Student: What is the target, and how does the starting design sit on it?

Tutor: The target is an Lrp/AsnC ligand binding domain-containing protein from Candidatus Naiadarchaeales, possibly just one domain of it. The binder is an antibody Fv with a heavy chain, HC, and a light chain, LC, each numbered sequentially.

Student: These are the starting sequences.

Target: MISAYVLGKVEPNQEKKVVTGLKSIKGIKKAEITFGQYDFVAEVEAKDEIELKSILVDKVRLVSGIAATMTLIANNGRSA

Starting design: VH: EVKLVESGGGLVQPGGSLKLSCATSGFTFSDYDMYWVRQNSEKRLEWVAFISYSGSRKFYADIVKGRFTISRDNAKNTLYLQMSRLKSEDTAMYYCTRDNFGLDLEVYVEGSFVDWGQGTLVTVSA VL: DIQMTQTTSSLSASLGDRVTISCRASQDISLFLNWYQQKPDGTVKLLIFYASILHSGVPSRFSGSGSGTDYSLTISNLEQEDIATYFCQQNFYFQSTFGGGTKLEIL

Predicted complex (target, then binder):
Amino acid sequence: MISAYVLGKVEPNQEKKVVTGLKSIKGIKKAEITFGQYDFVAEVEAKDEIELKSILVDKVRLVSGIAATMTLIANNGRSA
Amino acid sequence: EVKLVESGGGLVQPGGSLKLSCATSGFTFSDYDMYWVRQNSEKRLEWVAFISYSGSRKFYADIVKGRFTISRDNAKNTLYLQMSRLKSEDTAMYYCTRDNFGLDLEVYVEGSFVDWGQGTLVTVSA
Amino acid sequence: DIQMTQTTSSLSASLGDRVTISCRASQDISLFLNWYQQKPDGTVKLLIFYASILHSGVPSRFSGSGSGTDYSLTISNLEQEDIATYFCQQNFYFQSTFGGGTKLEIL
């Protein structure tokens, strides 16, 4: 299992639309509007790097209203 | 090792067409988003086009939209740029570039031109 | 479009010096800024992404800083191999744009 955290900026006044769109994606565990440097955060869980890439590139990037994202990829320390 | 080799550049008259190719090796091509970036004679760099790893999404710089088409053949590990209605301002060295995303990345940011080829020169001149 | 400005087109410095190259965006780009090195033979490398993160394999004498509209690349302890032109690039939007470049020469 791989966890990742997507931190993003949105087009003006698109925060709610973007978070709603993110929540509909399989593999997004949470998506929230945030204050400060980023407009939203989303928690991603994937079984492997291939699935993570599919979620980030094919699904997250299709969400209308996202300007840019920075994704932190974590090894969540899962034990066998 | 990652290799990106552009070809298909040349001299063409205004209004003409060219198709650029970028042959890739040393990585799983079908896993990576790809870009075309160009550099003119004044050394200014411009992003030209984007294509997602599957080919399902394509984006273009406004100055080439409607004239250029990016495509990829994942079975041949090759990226393409079809250029039509060429103008003198399209004269540039055209680079094939790969986005970042791999096994050892801790941070992923879209739109970074991580690996670059050597380029292929396109000259549009009467 | 977001315009990226590198007002200094060329710099001269001595081996061992510390130099800073500036880049300004026409609007807030929220750290979505990269730095590239183009050697005289034309080869291009990514140095820094997301304003301050060093790309794998890049020497630690390179660093990036800034926020909002104002960003800098710093090269400490200049070496001969640092002769190059340095470009900033914003990736806040897909319509990515580059600065005009800063050519570094070593005296």
């Amino acid at each position: 299992m791989i966890s990742a955290y997507v931190l993003g900026k949105v087009e003006p006044n698109q925060e709610k639309k973007v978070v709603t769109g993110l929540k509909s994606i399989k593999g997004i565990k949470k998506a929230e509007i945030t204050f400060g440097q980023y407009d939203f955060v989303a928690e991603v869980e994937a079984k492997d790097e291939i699935e993570l890439k599919s979620i980030l590139v094919d699904k997250v990037r299709l969400v209308s209203g996202i300007a840019a994202t920075m994704t932190l990829i974590a090894n969540n320390g899962r034990s066998a | 090792e990652v290799k990106l080799v552009e070809s298909g550049g040349g001299l063409v008259q205004p209004g003409g067409s060219l198709k650029l190719s970028c042959a890739t090796s040393g990585f799983t091509f079908s896993d990576y988003d790809m870009y075309w970036v160009r550099q003119n004679s004044e050394k200014r760099l411009e992003w030209v086009a984007f294509i997602s790893y599957s080919g399902s999404r394509k984006f273009y710089a406004d100055i080439v939209k409607g004239r250029f088409t990016i495509s990829r053949d994942n079975a041949k590990n090759t990226l393409y740029l079809q250029m039509s209605r060429l103008k003198s301002e399209d004269t540039a060295m055209y680079y094939c570039t790969r986005d970042n995303f791999g096994l050892d990345l801790e941070v992923y940011v879209e739109g970074s031109f991580v690996d670059w080829g050597q380029g292929t020169l396109v000259t549009v001149s009467a | 479009d977001i315009q990226m400005t590198q007002t200094t087109s060329s710099l001269s410095a001595s081996l061992g010096d510390r130099v800073t190259i500036s880049c300004r965006a026409s609007q807030d780009i929220s750290l979505f800024l990269n730095w590239y090195q183009q050697k005289p033979d034309g080869t291009v490398k990514l140095l820094i992404f997301y304003a301050s993160i060093l790309h794998s394999g890049v020497p630690s004498r390179f660093s990036g800083s800034g926020s909002g509209t104002d960003y800098s690349l710093t090269i400490s302890n200049l070496e001969q191999e640092d002769i190059a032109t340095y470009f900033c690039q914003q990736n806040f939007y897909f319509q990515s744009t580059f600065g005009g470049g800063t050519k570094l020469e070593i005296l």

Tutor: All structures and effects here are computed, from comparisons of predicted interfaces, and none is measured. HC Asp31, Tyr53, Arg57 and Phe101 face a helical stretch of the target, from Glu49 to Leu62. In CDR-H3, HC Glu106 and Tyr108 make backbone hydrogen bonds with the target strand at Ile73 and Thr71, while HC Glu110 forms a salt bridge with target Arg61. The LC covers target Lys9, Glu11, Tyr38 and Ala67 through Met70.

Student: The first round changes HC phenylalanine 101 to isoleucine, in CDR-H3. What happens?

Tutor: It brings a large predicted loss. HC Phe101 lies against Glu49, Lys53 and Leu56 on the target helix, whereas isoleucine reaches only Lys53. HC Tyr108 picks up Leu56, but a short, branched side chain probably cannot cover the helix as a flat ring does. The starting design remains the incumbent, the best so far.

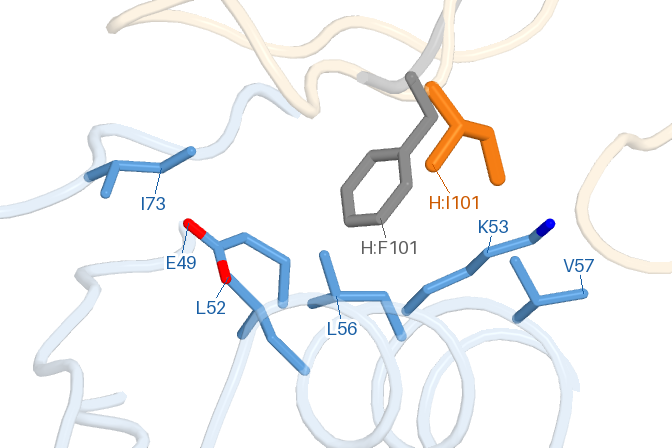
HC phenylalanine 101 to isoleucine near target Glu49, Lys53 and Leu56, with the old side chain gray, the new one orange and the target blue. Here and below, any dashes link polar atoms that lie close in one sampled model; the text follows the consensus of the predictions, so the two can differ.

Student: What about LC phenylalanine 92 to tyrosine, in CDR-L3?

Tutor: The predicted effect is positive, and tyrosine carries forward. Both rings rest on target Lys9 and Ala67, so the contacts do not explain the gain. A hydroxyl may suit the surroundings of a charged lysine, though no new hydrogen bond appears.

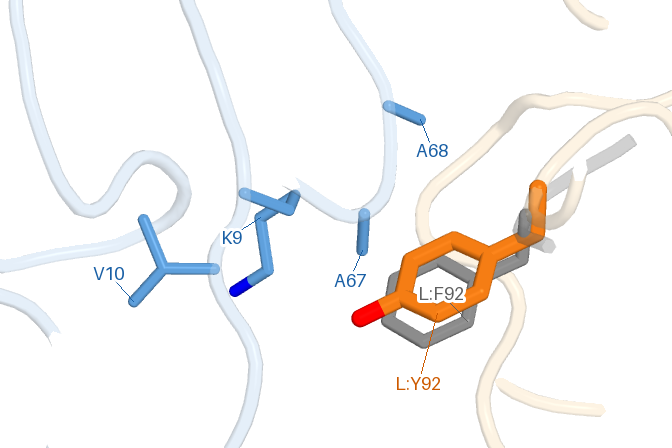
LC phenylalanine 92 to tyrosine beside target Lys9, Ala67 and Ala68.

Student: How does HC glutamate 110 to asparagine fare, together with LC phenylalanine 32 to alanine in CDR-L1?

Tutor: The pair is far inferior by the score, and the incumbent stays. No reliable pose emerges, so only the old contacts can guide us. Neutral asparagine cannot form the salt bridge to target Arg61, and alanine lacks the ring that covers target Ala68, Thr69 and Met70. Either loss could be responsible.

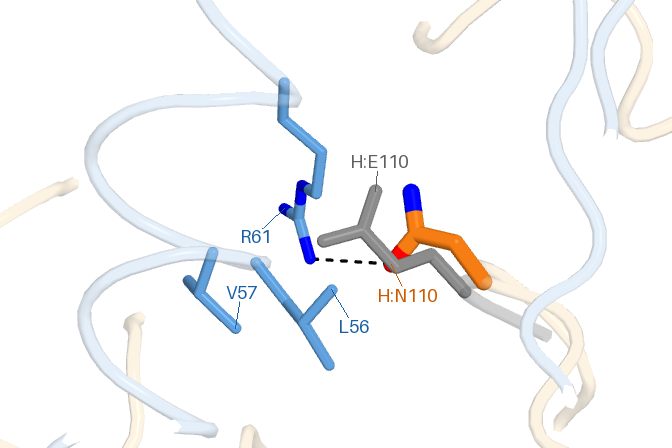
HC glutamate 110 to asparagine, with target Leu56, Val57 and Arg61.

Student: And LC serine 30 to valine in CDR-L1, with LC phenylalanine 94 to leucine in CDR-L3?

Tutor: Together they are expected to enhance affinity, so both join the incumbent. Where serine meets only target Lys9, valine also reaches the loop residues Gln37 and Tyr38. LC Phe94 only grazes target Arg61, and leucine has no consistent contact. LC Phe32 also gains target Tyr38, and LC Tyr92 gains Ala68. Broader nonpolar packing is a plausible cause, but neither change is tested alone.

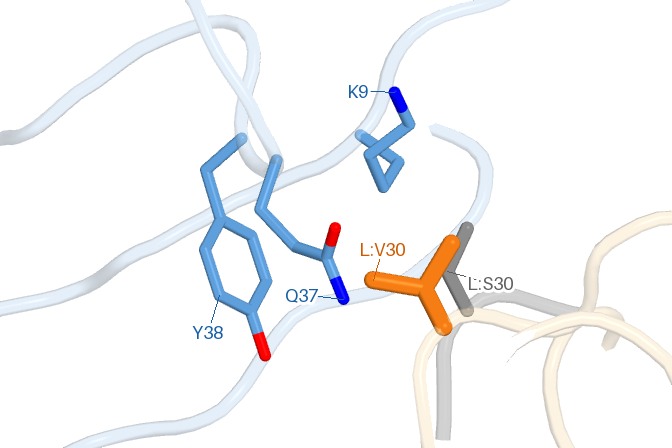
LC serine 30 to valine beside target Lys9, Gln37 and Tyr38.

Student: What comes of HC tyrosine 108 to glycine with LC tyrosine 92 to alanine?

Tutor: They are predicted to destabilize the complex greatly, and both are dropped. The model cannot place this binder with confidence. In the incumbent, HC Tyr108 touches target Leu56 and Thr71, and LC Tyr92 covers Lys9, Ala67 and Ala68. Removing both rings presumably strips away too much packing, and flexible glycine may also loosen the backbone pairing with Thr71.

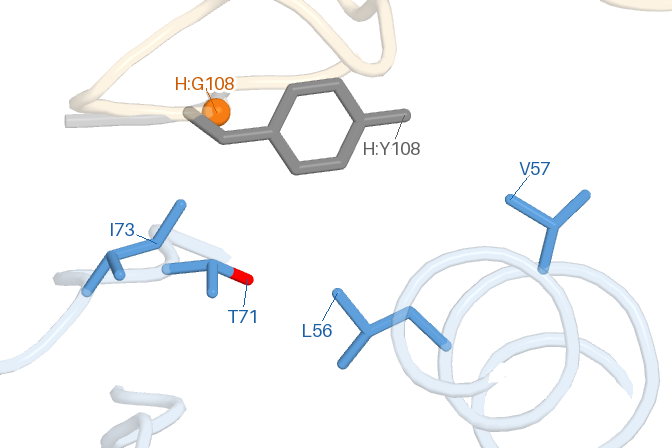
HC tyrosine 108 to glycine, with target Leu56, Val57, Thr71 and Ile73.

Student: This round pairs HC glutamate 106 to aspartate with HC valine 109 to isoleucine, both in CDR-H3. What is the result?

Tutor: A predicted loss, so neither is kept. Aspartate retains the backbone bond to target Ile73, and isoleucine still sits on Met70. A few contacts form elsewhere, but HC Phe101 loses target Glu49, and HC Leu103 loses both Ile2 and its backbone bond to Glu49. Even similar side chains may shift the rest of this loop.

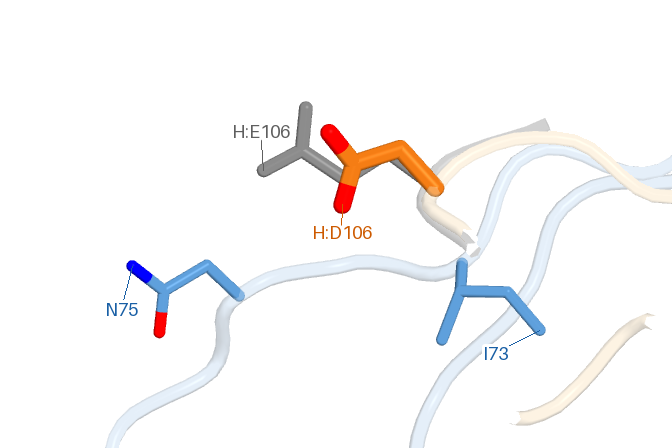
HC glutamate 106 to aspartate near target Ile73 and Asn75.

Student: How about HC aspartate 31 to tryptophan in CDR-H1, with HC glutamate 106 to proline?

Tutor: This design is superior by the score and becomes the incumbent. Tryptophan keeps the backbone hydrogen bond to target Lys53 and adds packing against Glu49, Ile50 and Lys53. Proline, having no amide hydrogen, gives up the bond to target Ile73 and only brushes Leu72, yet HC Leu103 gains Ile73 and HC Val107 gains Leu72. The indole may help by covering the helix, or proline by stiffening the loop; their shares are unknown.

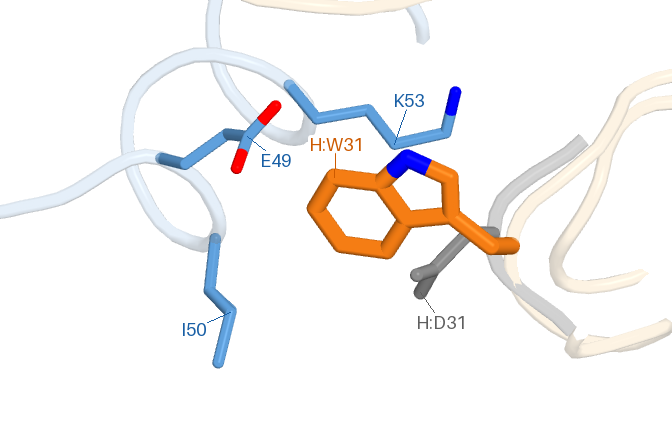
HC aspartate 31 to tryptophan beside target Glu49, Ile50 and Lys53.

Student: What does HC leucine 103 to threonine do, combined with HC valine 109 to isoleucine?

Tutor: The combination is expected to reduce affinity and is set aside. HC Leu103 nestles against target Ile2, Glu49 and Ile73, with a backbone bond to Glu49, while the shorter, more polar threonine holds no steady contact. Isoleucine again stays on target Met70. Lost hydrophobic packing is a likely cause, although isoleucine 109 appears in two losing pairs and could contribute.

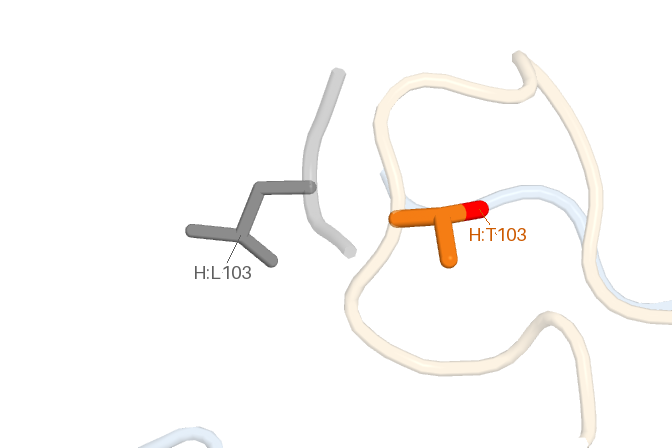
HC leucine 103 to threonine, with the old binder overlaid on the new pose and no target residue near enough to draw.

Student: And HC valine 107 to phenylalanine, in the same loop?

Tutor: The predicted effect is strongly negative, so valine stays. Both side chains touch target Met70 and Leu72, so the ring finds no new partner. Meanwhile HC Trp31 loses its packing on target Lys53, HC Phe101 loses Leu52, and HC Leu103 loses Ile2. The extra bulk probably pushes the binder out of position.

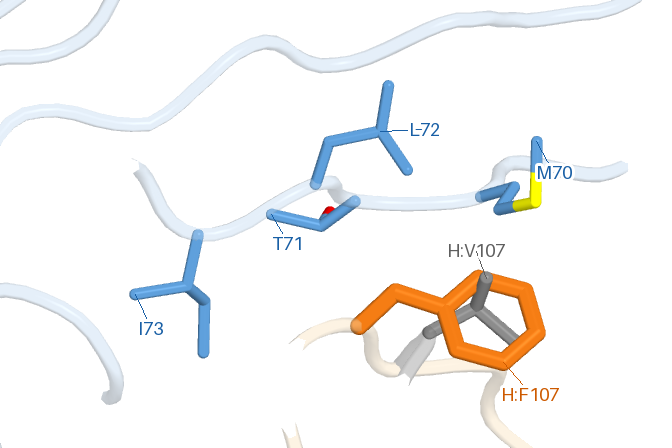
HC valine 107 to phenylalanine along target Met70, Thr71, Leu72 and Ile73.

Student: What does HC phenylalanine 101 to isoleucine do in the present incumbent?

Tutor: Again the predicted loss is large, and phenylalanine stays. The ring now spans target Glu49, Leu52, Lys53 and Leu56, while isoleucine scarcely reaches Lys53. That lysine trades its contacts with HC Trp31 for a salt bridge to HC Asp33 and a hydrogen bond to HC Tyr108. These polar links apparently cannot replace the packing.

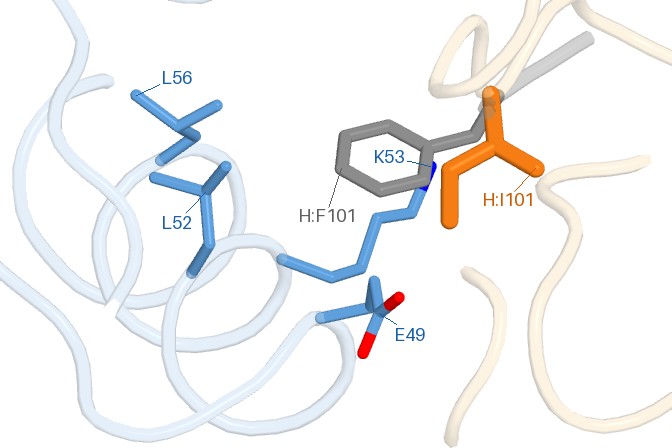
HC phenylalanine 101 to isoleucine, with target Glu49, Leu52, Lys53 and Leu56.

Student: What about HC tyrosine 108 to proline, with LC tyrosine 50 to phenylalanine in CDR-L2?

Tutor: By the score they are much inferior, and the incumbent stands. There is no trustworthy pose to inspect. Proline removes the ring lying on target Leu56 and cannot donate a backbone hydrogen bond, which may break the pairing with Thr71. Phenylalanine lacks the hydroxyl with which LC Tyr50 can bond to target Tyr38. The two effects cannot be separated.

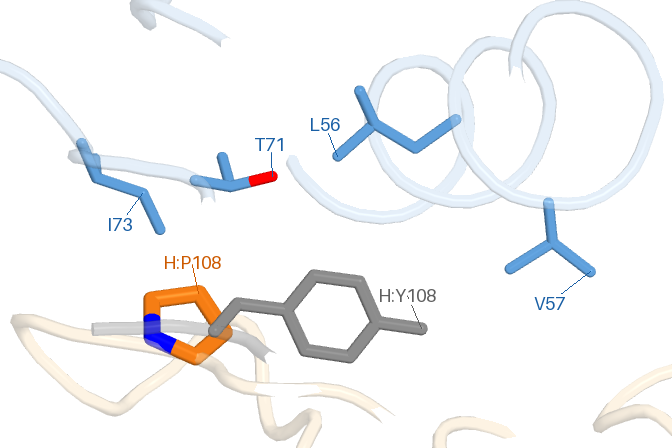
HC tyrosine 108 to proline near target Leu56, Val57, Thr71 and Ile73.

Student: How do HC serine 56 to asparagine, in CDR-H2, and LC tyrosine 92 to glycine turn out?

Tutor: Affinity is expected to fall sharply, so neither carries forward. HC Ser56 hydrogen-bonds to target Asp58, which asparagine hardly touches, although HC Ser54 takes up such a bond. Glycine leaves target Lys9 and only skims Ala67 and Ala68. HC Trp31 and Phe101 also lose helix contacts. The missing ring may matter, but the serine change could too.

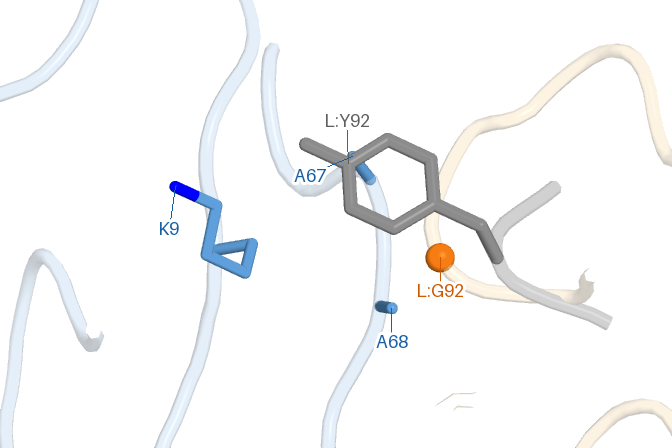
LC tyrosine 92 to glycine beside target Lys9, Ala67 and Ala68.

Student: And HC phenylalanine 101 to tyrosine with LC phenylalanine 32 to glycine?

Tutor: That round gives a large predicted loss and is discarded. No dependable pose is found. Glycine removes a ring spanning target Tyr38, Ala68, Thr69 and Met70, while tyrosine adds a hydroxyl at a site lined partly by target leucines. We cannot tell whether tyrosine alone would be tolerated.

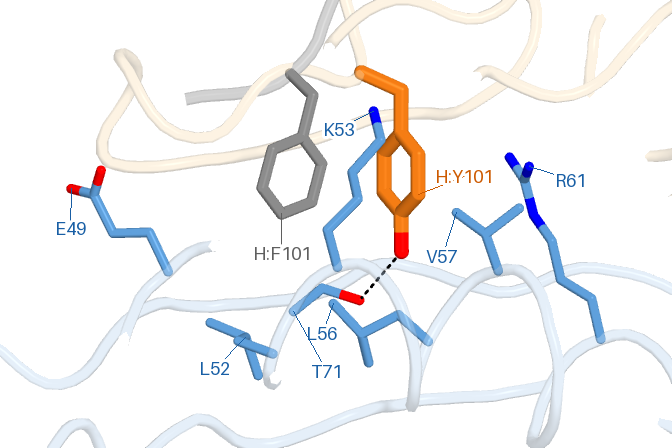
HC phenylalanine 101 to tyrosine, with target Glu49, Leu52, Lys53 and Leu56.

Student: What happens with LC valine 30 to alanine and LC phenylalanine 32 to serine?

Tutor: The complex is predicted to be much less stable, and the incumbent is unchanged. Alanine keeps target Lys9 but loses Gln37 and Tyr38. Of the ring's former partners, serine retains only a faint touch on Ala68. HC Trp31 also lets go of target Lys53. Small side chains probably leave too much of this surface uncovered.

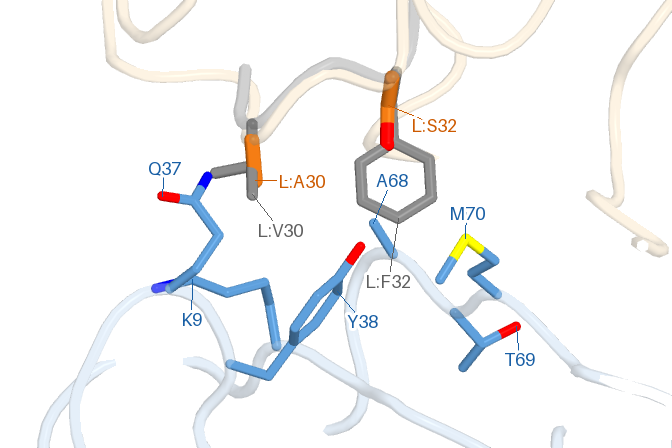
LC valine 30 to alanine and LC phenylalanine 32 to serine, with target Lys9, Gln37, Tyr38, Ala68, Thr69 and Met70.

Student: What about LC tyrosine 92 to arginine?

Tutor: Its predicted effect is strongly negative, so tyrosine remains. Arginine makes only glancing contact with target Lys9, Ala67 and Ala68, where the ring lies firmly. LC Val30 also loses target Tyr38, and LC Tyr93 loses its hydrogen bond to Glu11. A flexible, positive side chain probably fits poorly beside a lysine and two alanines.

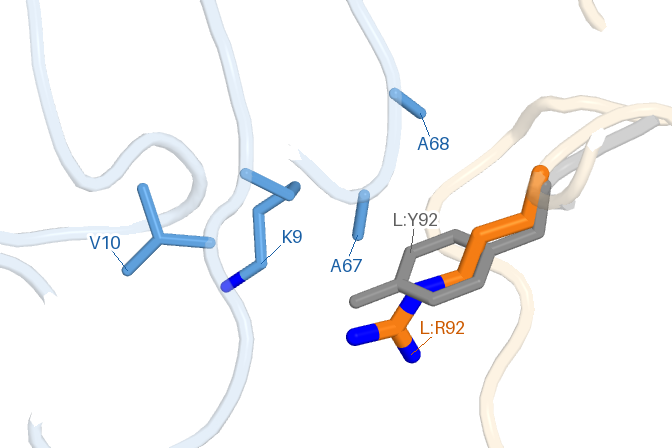
LC tyrosine 92 to arginine beside target Lys9, Ala67 and Ala68.

Student: Which design is best overall?

Tutor: The incumbent from round seven, which is far superior to the start by the score and has a confidently predicted interface. It carries HC Trp31 and Pro106, with LC Val30, Tyr92 and Leu94.

Final design: VH: EVKLVESGGGLVQPGGSLKLSCATSGFTFSWYDMYWVRQNSEKRLEWVAFISYSGSRKFYADIVKGRFTISRDNAKNTLYLQMSRLKSEDTAMYYCTRDNFGLDLPVYVEGSFVDWGQGTLVTVSA VL: DIQMTQTTSSLSASLGDRVTISCRASQDIVLFLNWYQQKPDGTVKLLIFYASILHSGVPSRFSGSGSGTDYSLTISNLEQEDIATYFCQQNYYLQSTFGGGTKLEIL

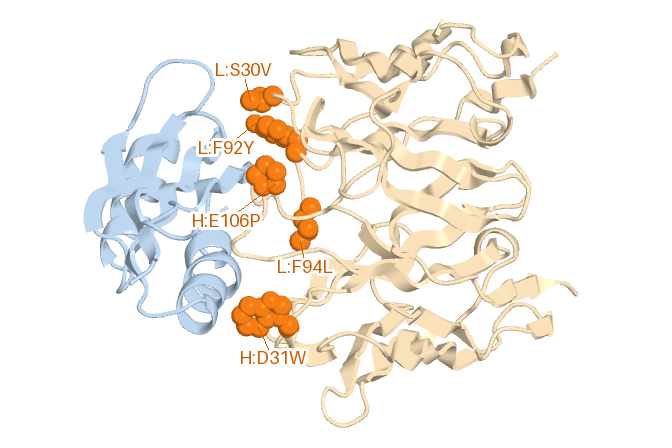
The whole final complex, with the target pale blue, the binder pale orange and side chains that differ from the start as orange spheres.

Student: So what does this target want from a binder?

Tutor: The predictions favor broad aromatic packing: HC Phe101 on the target helix and LC Tyr92 on target Lys9 and Ala67, both supported by single changes. Paired changes also point, less certainly, to rings at HC 31, HC 108 and LC 32, and to nonpolar side chains at HC 103 and LC 30. Against target Met70 and Leu72, compact HC Val107 is preferred over a ring.

The best model also keeps the backbone pairing of HC Tyr108 with target Thr71, the salt bridge from HC Glu110 to Arg61, and the hydrogen bond from LC Tyr50 to Tyr38, though none is tested alone. The predictions argue against trading the interface rings for small side chains, adding bulk at HC 107, or placing arginine at LC 92.